Shaping a nanobody against a cytokinin phosphoribohydrolase

The surface in question is a patchwork of helices, loops and short stretches of strand on cytokinin riboside 5'-monophosphate phosphoribohydrolase from Eubacteriales. The binder modelled against it is a 126-residue nanobody.

Target sequence: MKIAVYCASEFGKEELYTEAARELGQWIGASKHTLVYGGGESGLMGIVAKEVHDAGCEVIGVVPGNVAFIKNRPQPYVTKLIFTEDMSERKRKMLELADVFIALPGGIGTLDEISETITLTKIGVFHKPSILFNRNGFYEPLKQMFQTMEDAGFLAEDKMKHVLFSDDLKEMEGFLREWL

Starting nanobody: QVQLVESGGGLVQAGGSLRLSCAASGRLSPNSESGWFRQAPGKEREIVGAIDNEDGSTYYADSVRGRVTISRDYAQNTVYLQMNSLKPEDTAVYYCAAEEFRGYLGSGPEPATEYWGQGTQVTVSS

A model of the two together, with the target as the first chain:
Amino acid sequence: MKIAVYCASEFGKEELYTEAARELGQWIGASKHTLVYGGGESGLMGIVAKEVHDAGCEVIGVVPGNVAFIKNRPQPYVTKLIFTEDMSERKRKMLELADVFIALPGGIGTLDEISETITLTKIGVFHKPSILFNRNGFYEPLKQMFQTMEDAGFLAEDKMKHVLFSDDLKEMEGFLREWL
Amino acid sequence: QVQLVESGGGLVQAGGSLRLSCAASGRLSPNSESGWFRQAPGKEREIVGAIDNEDGSTYYADSVRGRVTISRDYAQNTVYLQMNSLKPEDTAVYYCAAEEFRGYLGSGPEPATEYWGQGTQVTVSS
Repeated sequence: MKIAVYCASEFGKEELYTEAARELGQWIGASKHTLVYGGGESGLMGIVAKEVHDAGCEVIGVVPGNVAFIKNRPQPYVTKLIFTEDMSERKRKMLELADVFIALPGGIGTLDEISETITLTKIGVFHKPSILFNRNGFYEPLKQMFQTMEDAGFLAEDKMKHVLFSDDLKEMEGFLREWL
Repeated sequence: QVQLVESGGGLVQAGGSLRLSCAASGRLSPNSESGWFRQAPGKEREIVGAIDNEDGSTYYADSVRGRVTISRDYAQNTVYLQMNSLKPEDTAVYYCAAEEFRGYLGSGPEPATEYWGQGTQVTVSS
């Protein structure tokens, strides 16, 4: 299975974020899945990629080719490197490659990326599950925002069966099995 | 708005050493990267190495690993490239570059602002 992981290029302020990234990367590696990610070795992204690479699994890095430092940056954990024309094509290529999308705790760019995957399945562009890795309740405000959308009549509950909020790897594995 | 000015290029004998300097006209964001690229005649421009302006970590191209060191003087907004054991194949125009709001975009669509110097010639004679 090809698993896209969206996360920050920073570590965050607490060790629990780096622990979450390590646990996820180890789980992907132990399950012998392929990682799809944005490339690089920084922050949480680097932790996930290193764990999957060290497990001997394929790591696909999708990087924009129009930024000189990014284009030329060493990719020590990547086994397959894909260059795209720009950031827009990078987002689209990751959506095409992945079977499953997982967001670690991160910033606005992580939210942008995972929200797009949720939307595309909701409206029928593809049929792929999304997981928000909810370590320490990081995504509880988003879960509450989805409830607000439902209560206000802008989101039907039956259109969100493809979304899981969890940090329990067994629950996540069960969810993905039922989906596939 | 930031201008980069290289200095320290010139002619050096094989086996020799040279230090390039890159002065920035203004302050770069801590969330930025500075580095050096080079272009030999008839070849594509290639990275030599870079330094993360926040945590000071460095990386280098394999072709120069072990022979170059990038360092930074934060007070003077200056990045240095120390080159040792120079070879004729190191002959190139060397460009200083910097990228603000570092363009590692794995978690978002942040535009990168790139700054480039005019380049300084390094010639290594045999």

All structures and changes in binding here are predictions, and none has been measured. Residues are numbered sequentially along each chain, not by an antibody scheme. Each trial mutates the current lead and is compared with it. The first lead is the starting nanobody, which has no reliably modelled position on the target.

1. Is L105A/G108W a favourable change for binding the target? It is predicted to be neutral, and the lead is unchanged. These mutations trim a leucine and replace a flexible glycine with a large ring in the binder's CDR3 loop. Neither design docks convincingly, so there are no contacts to interpret.

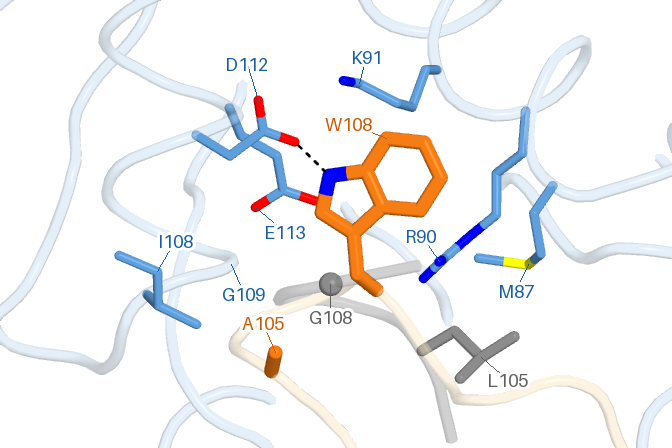
L105A/G108W near target M87, R90, K91 and E113, with old side chains gray, new ones orange and target residues blue. In every panel, a dashed line is a polar contact in that particular model; the description keeps to bonds found in a majority of the models.

2. Could E99I cost the binder some of its grip? No, the predicted grip tightens, and this becomes the current lead. A credible complex now appears, with the new CDR3 isoleucine resting against target F69. An aromatic ring probably makes a better neighbour for a hydrocarbon side chain than for a charged glutamate.

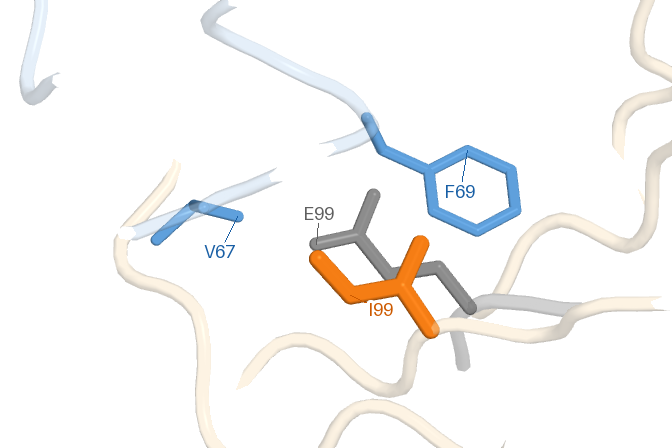
E99I with target V67 and F69.

3. If Y104G/S107I goes in, does binding go down? Yes, it is predicted to drop, so the lead stays. In the lead's CDR3, Y104 lies against target S9. Binder S107 touches target Y6 and M94, hydrogen-bonds to target E113, and uses its backbone to bond to R90 and E113. The variant has no dependable placement, and this trial alone cannot separate the two mutations.

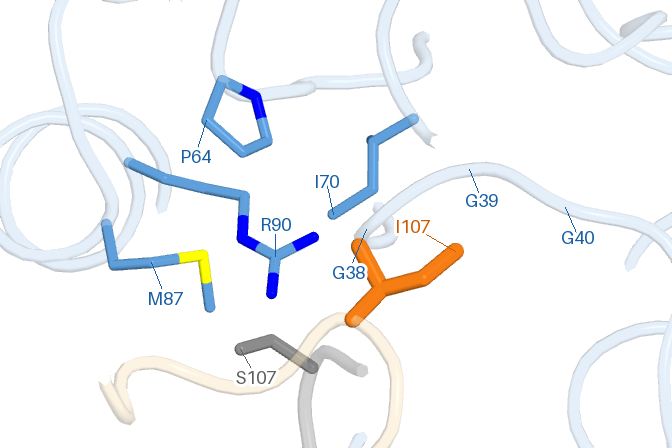
S107I, with the variant laid onto the earlier design's pose, near target G38, P64, I70, M87 and R90.

4. Is S107I alone predicted to strengthen or weaken binding? It is predicted to weaken it and is set aside. The isoleucine keeps the backbone bond to target R90 and meets G109 and E113, but it has no hydroxyl to offer E113 and leaves Y6 and M94. Binder G106 also loses its bonds to target C7 and E113. In this version of the loop, those losses seem to outweigh new contacts elsewhere.

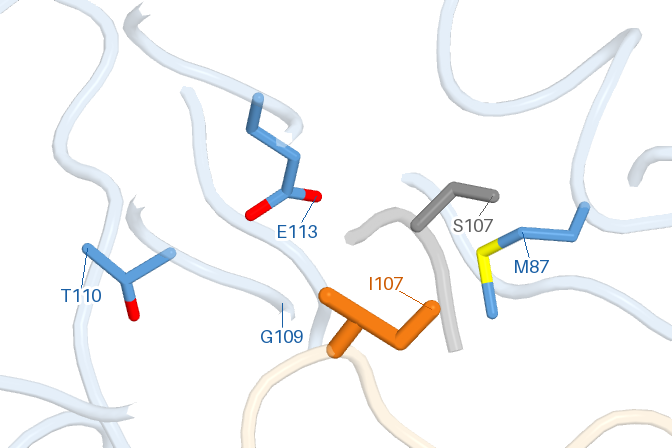
S107I, with the old binder laid onto the new pose, beside target M87, G109, T110 and E113.

5. What is L105D likely to do to binding? Likely nothing, so the lead stands. The leucine only grazes the target, whereas the aspartate hydrogen-bonds to the backbone of target G107, G109 and T110 and to the T110 side chain. Glycine-rich loops often cradle negative groups this way. However, binder G106 loses its bond to target E113 and binder S107 leaves target Y6, which may cancel the benefit.

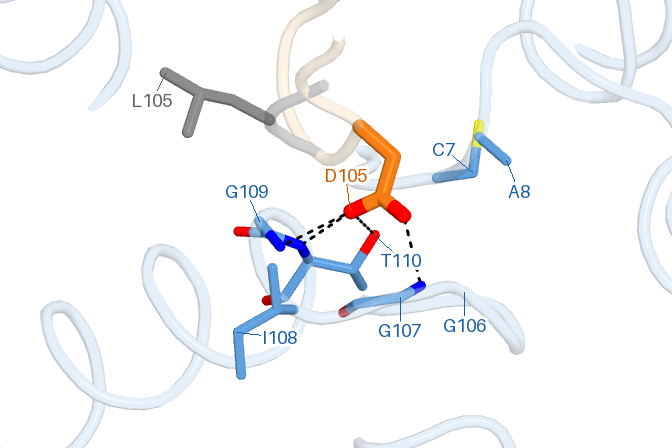
L105D beside target C7, A8 and the stretch from G106 to T110.

6. Could you say whether Y104G/L105D is favourable? The prediction is neither favourable nor harmful, and the pair is not kept. The aspartate again nests against target G107, G109 and T110, while binder G104 replaces the tyrosine's contact with target S9 by backbone hydrogen bonds. Binder G106 and S107 lose their backbone bonds to target E113, so this looks like another even trade.

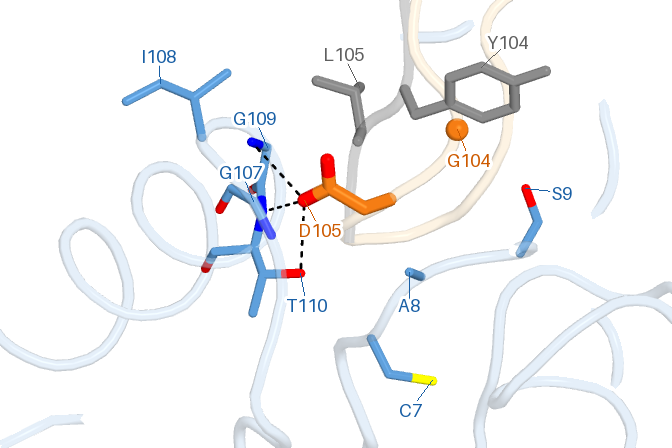
Y104G/L105D with target C7, A8, S9 and G107 to T110.

7. Might L105D/P109R loosen the binder's hold? No, the modelled hold is firmer, and both mutations join the current lead. Binder D105 now touches target G109 and bonds to it backbone to backbone, and binder G106 bonds to target S9. The CDR3 proline only brushed target I70, M87 and R90, and its replacement sits near the like charge of target R73. Since L105D alone is neutral, P109R makes the difference, at least alongside D105. Its contacts do not explain why, though removing proline may free the loop to rearrange.

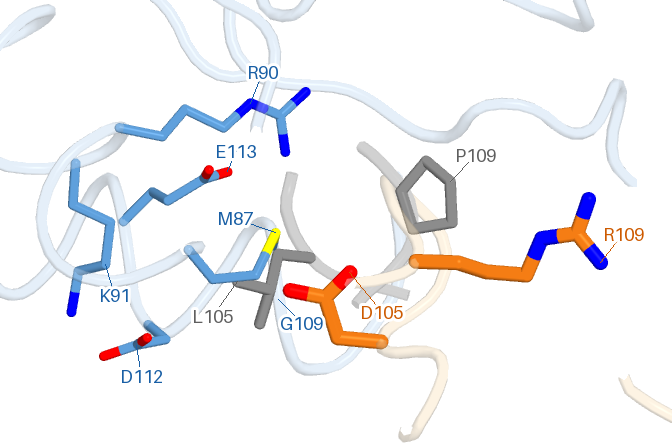
L105D/P109R with target M87, R90, K91, G109, D112 and E113.

8. Does binding fall with F101W/D105R? Yes, it is expected to fall, and the lead is retained. In CDR3, the tryptophan leans on target I70, which the phenylalanine hardly reached. The arginine, though, gives up the aspartate's hold on target G109 and merely skims S9 and E10. A long positive side chain plausibly suits the glycine-rich loop poorly, but neither mutation is tested alone.

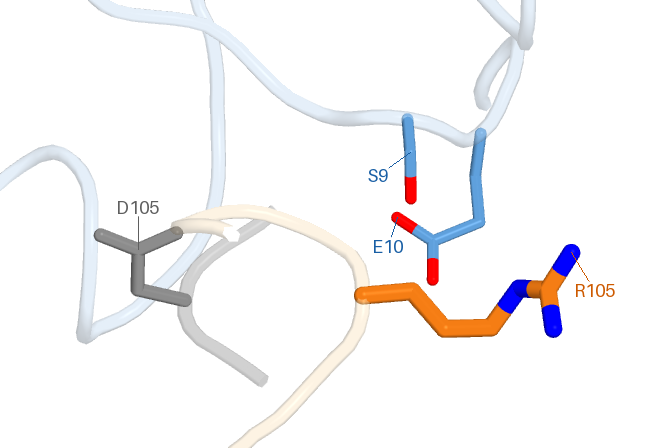
D105R, with the old binder laid onto the new pose, near target S9 and E10.

9. Should A98P strengthen or weaken binding? It is predicted to weaken it greatly and is discarded. Binder A98, at the base of CDR3, has only glancing contact with target F69, yet the proline variant cannot be placed with confidence. Proline restricts the backbone and removes an amide hydrogen, so it may distort the support for the loop.

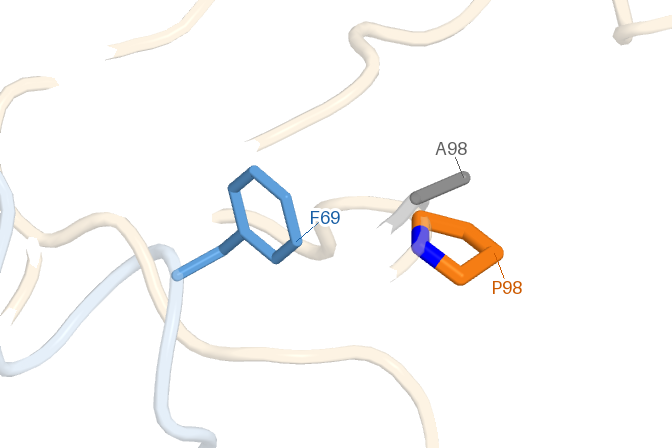
A98P, with the variant laid onto the earlier design's pose, near target F69.

10. What is the likely effect of A50P/S107G? Likely a steep decline in binding, so neither is adopted. The CDR2 proline makes fuller contact with target F69 than alanine did, and glycine keeps the serine's backbone bond to target R90. But binder F37 leaves target N72, and binder G106 loses its bonds to target S9. A stiffened CDR2 or a slacker CDR3 could be responsible.

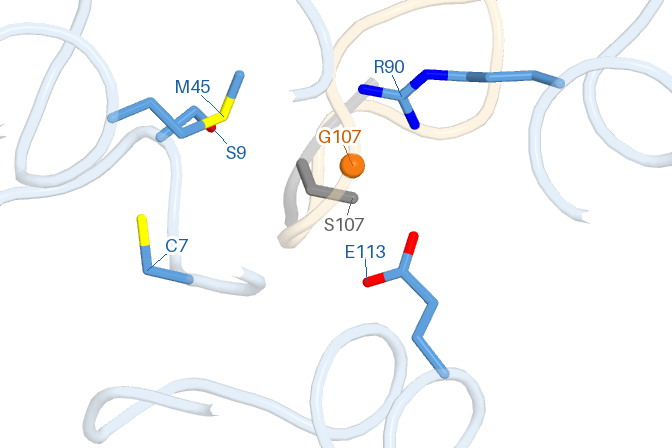
S107G with target C7, S9, M45, R90 and E113.

11. Is Y104G/S107I favourable in a lead that carries D105 and R109? Yes, it is predicted to be favourable, and it becomes the current lead. Binder G104 trades the tyrosine's hydrogen bonds to target S9 and E10 for backbone bonds to S9. Where serine offered just a backbone bond to target R90, isoleucine nestles among target Y6, R90, K91, M94 and E113, whose rings and carbon chains can shelter it. Binder D105 also bonds to the backbone of target G107. The same pair hurt in trial 3, so its value evidently depends on the rest of the loop.

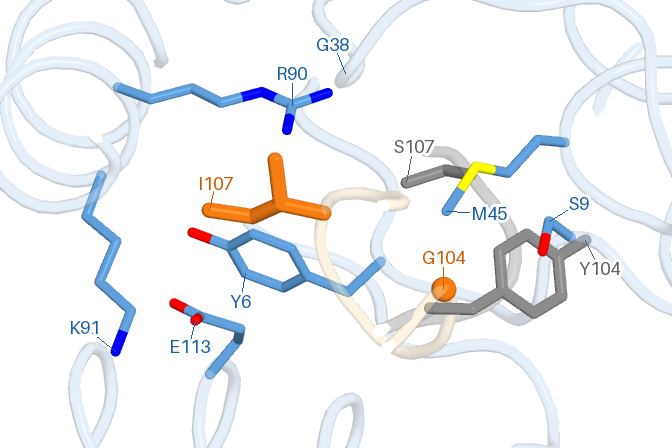
Y104G/S107I, with the old binder laid onto the new pose, among target Y6, S9, R90, K91 and E113.

12. Could A97W weaken the grip? Yes, the computed grip loosens sharply, and the lead stays. Both alanine and tryptophan touch target F69 from the base of CDR3, but the larger ring may push the partners out of register. Binder F37, Y59 and E114 lose contact with target A68, R73 and V67 respectively, and a new salt bridge from binder E110 to target R90 does not compensate.

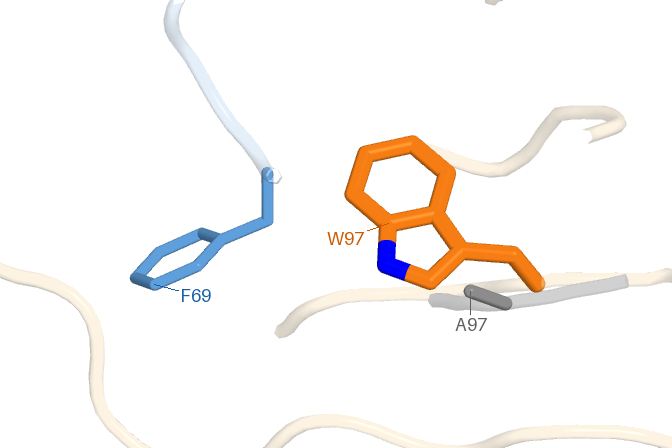
A97W with target F69.

13. So if E33R/R109E is introduced, does binding go down? Yes, predicted binding plunges, and the swap is dropped. Binder E33, in CDR1, lay against target F69 and formed a salt bridge with R73, while binder R109 sat near R73 and bonded through its backbone to target R90. No trustworthy complex remains. Turning the salt bridge into a repulsion is a plausible cause, though both charges change together.

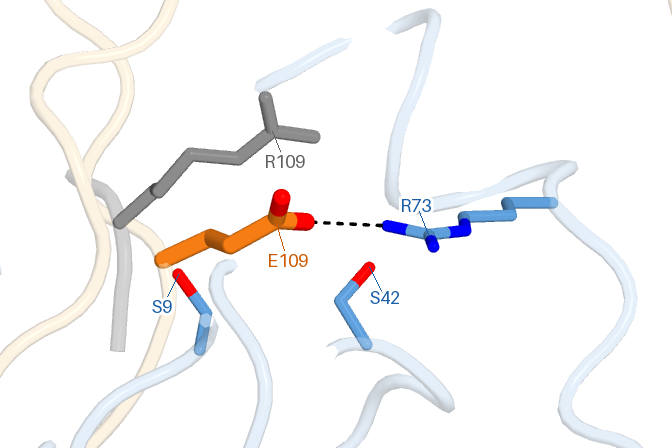
R109E with target S9, S42 and R73.

14. Is I107Y predicted to strengthen or weaken binding? It is predicted to weaken it severely, so isoleucine stays. The tyrosine abandons the pocket by target Y6 and M94 for M87, G109 and D112, hydrogen-bonding to D112 and, through its backbone, to R90. Binder G104 loses its bonds to target S9 as well. The ring appears too bulky for the pocket.

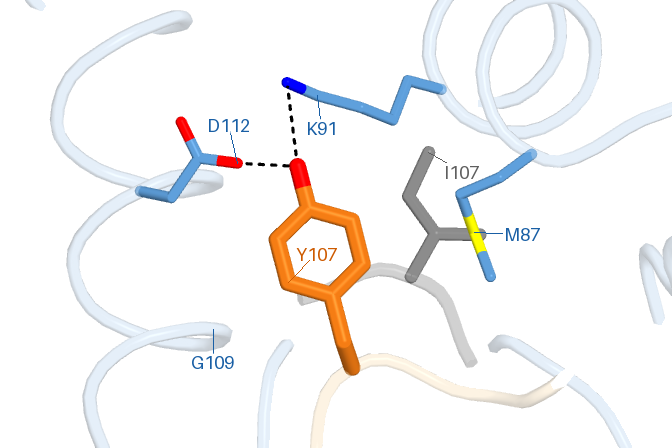
I107Y, with the old binder laid onto the new pose, beside target M87, K91, G109 and D112.

15. What is I99A/E114L likely to do to binding? Likely diminish it drastically, and the lead is unchanged. Binder I99 rested on target F69, while E114, late in CDR3, lay along target V67, A68 and F69 and hydrogen-bonded to the backbone of A68 and F69. Alanine has less reach, leucine's side chain cannot make those bonds, and the variant finds no reliable fit. The two losses cannot be weighed separately.

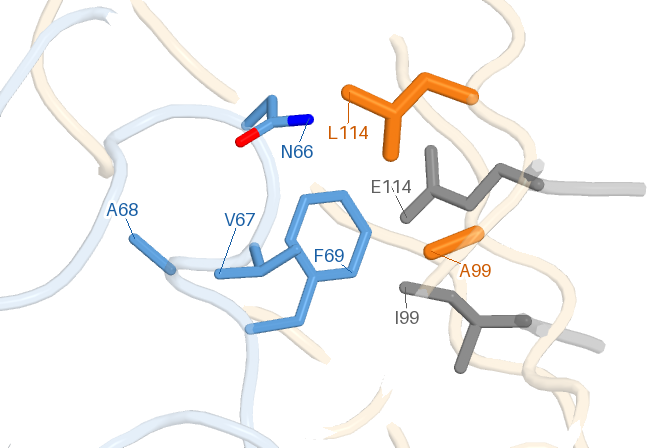
I99A/E114L with target N66, V67, A68 and F69.

The best design is the one from trial 11, carrying E99I/Y104G/L105D/S107I/P109R. It is predicted to bind far better than the start, with moderate confidence in the modelled interface.

Final nanobody: QVQLVESGGGLVQAGGSLRLSCAASGRLSPNSESGWFRQAPGKEREIVGAIDNEDGSTYYADSVRGRVTISRDYAQNTVYLQMNSLKPEDTAVYYCAAIEFRGGDGIGREPATEYWGQGTQVTVSS

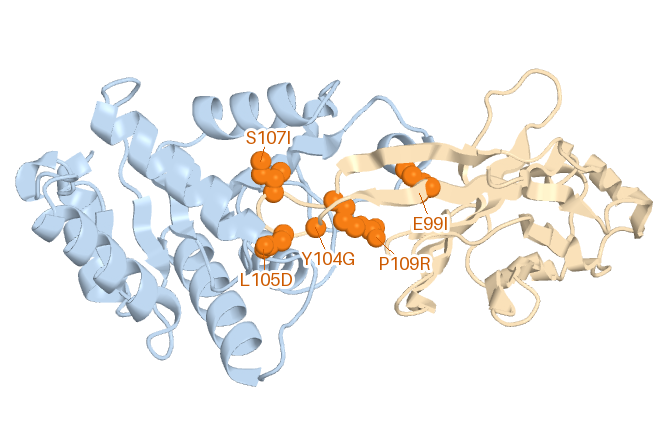
The final complex, with the target pale blue, the binder pale orange and side chains that differ from the start as orange spheres.

So what does this target want from a binder? The predictions favour a close, largely nonpolar surround for target F69, built from binder F37, A50, A97 and especially I99. Acidic residues line its edge, with binder E33 pairing with target R73 and binder E114 bonding to the backbone of target A68 and F69.

In the middle of CDR3, the predictions favour a combination: glycine at 104 to bring the backbone against target S9, aspartate at 105 for target G107 to T110, isoleucine at 107 for the pocket by target Y6 and M94, and arginine in place of proline at 109. Several of these are neutral or harmful without their partners.

They argue against large rings at binder positions 97 and 107 and proline at 98. Less certainly, because these come only in pairs, they also discourage proline at 50, glycine at 107, arginine at 105, reversed charges at 33 and 109, and stripping away I99 and E114.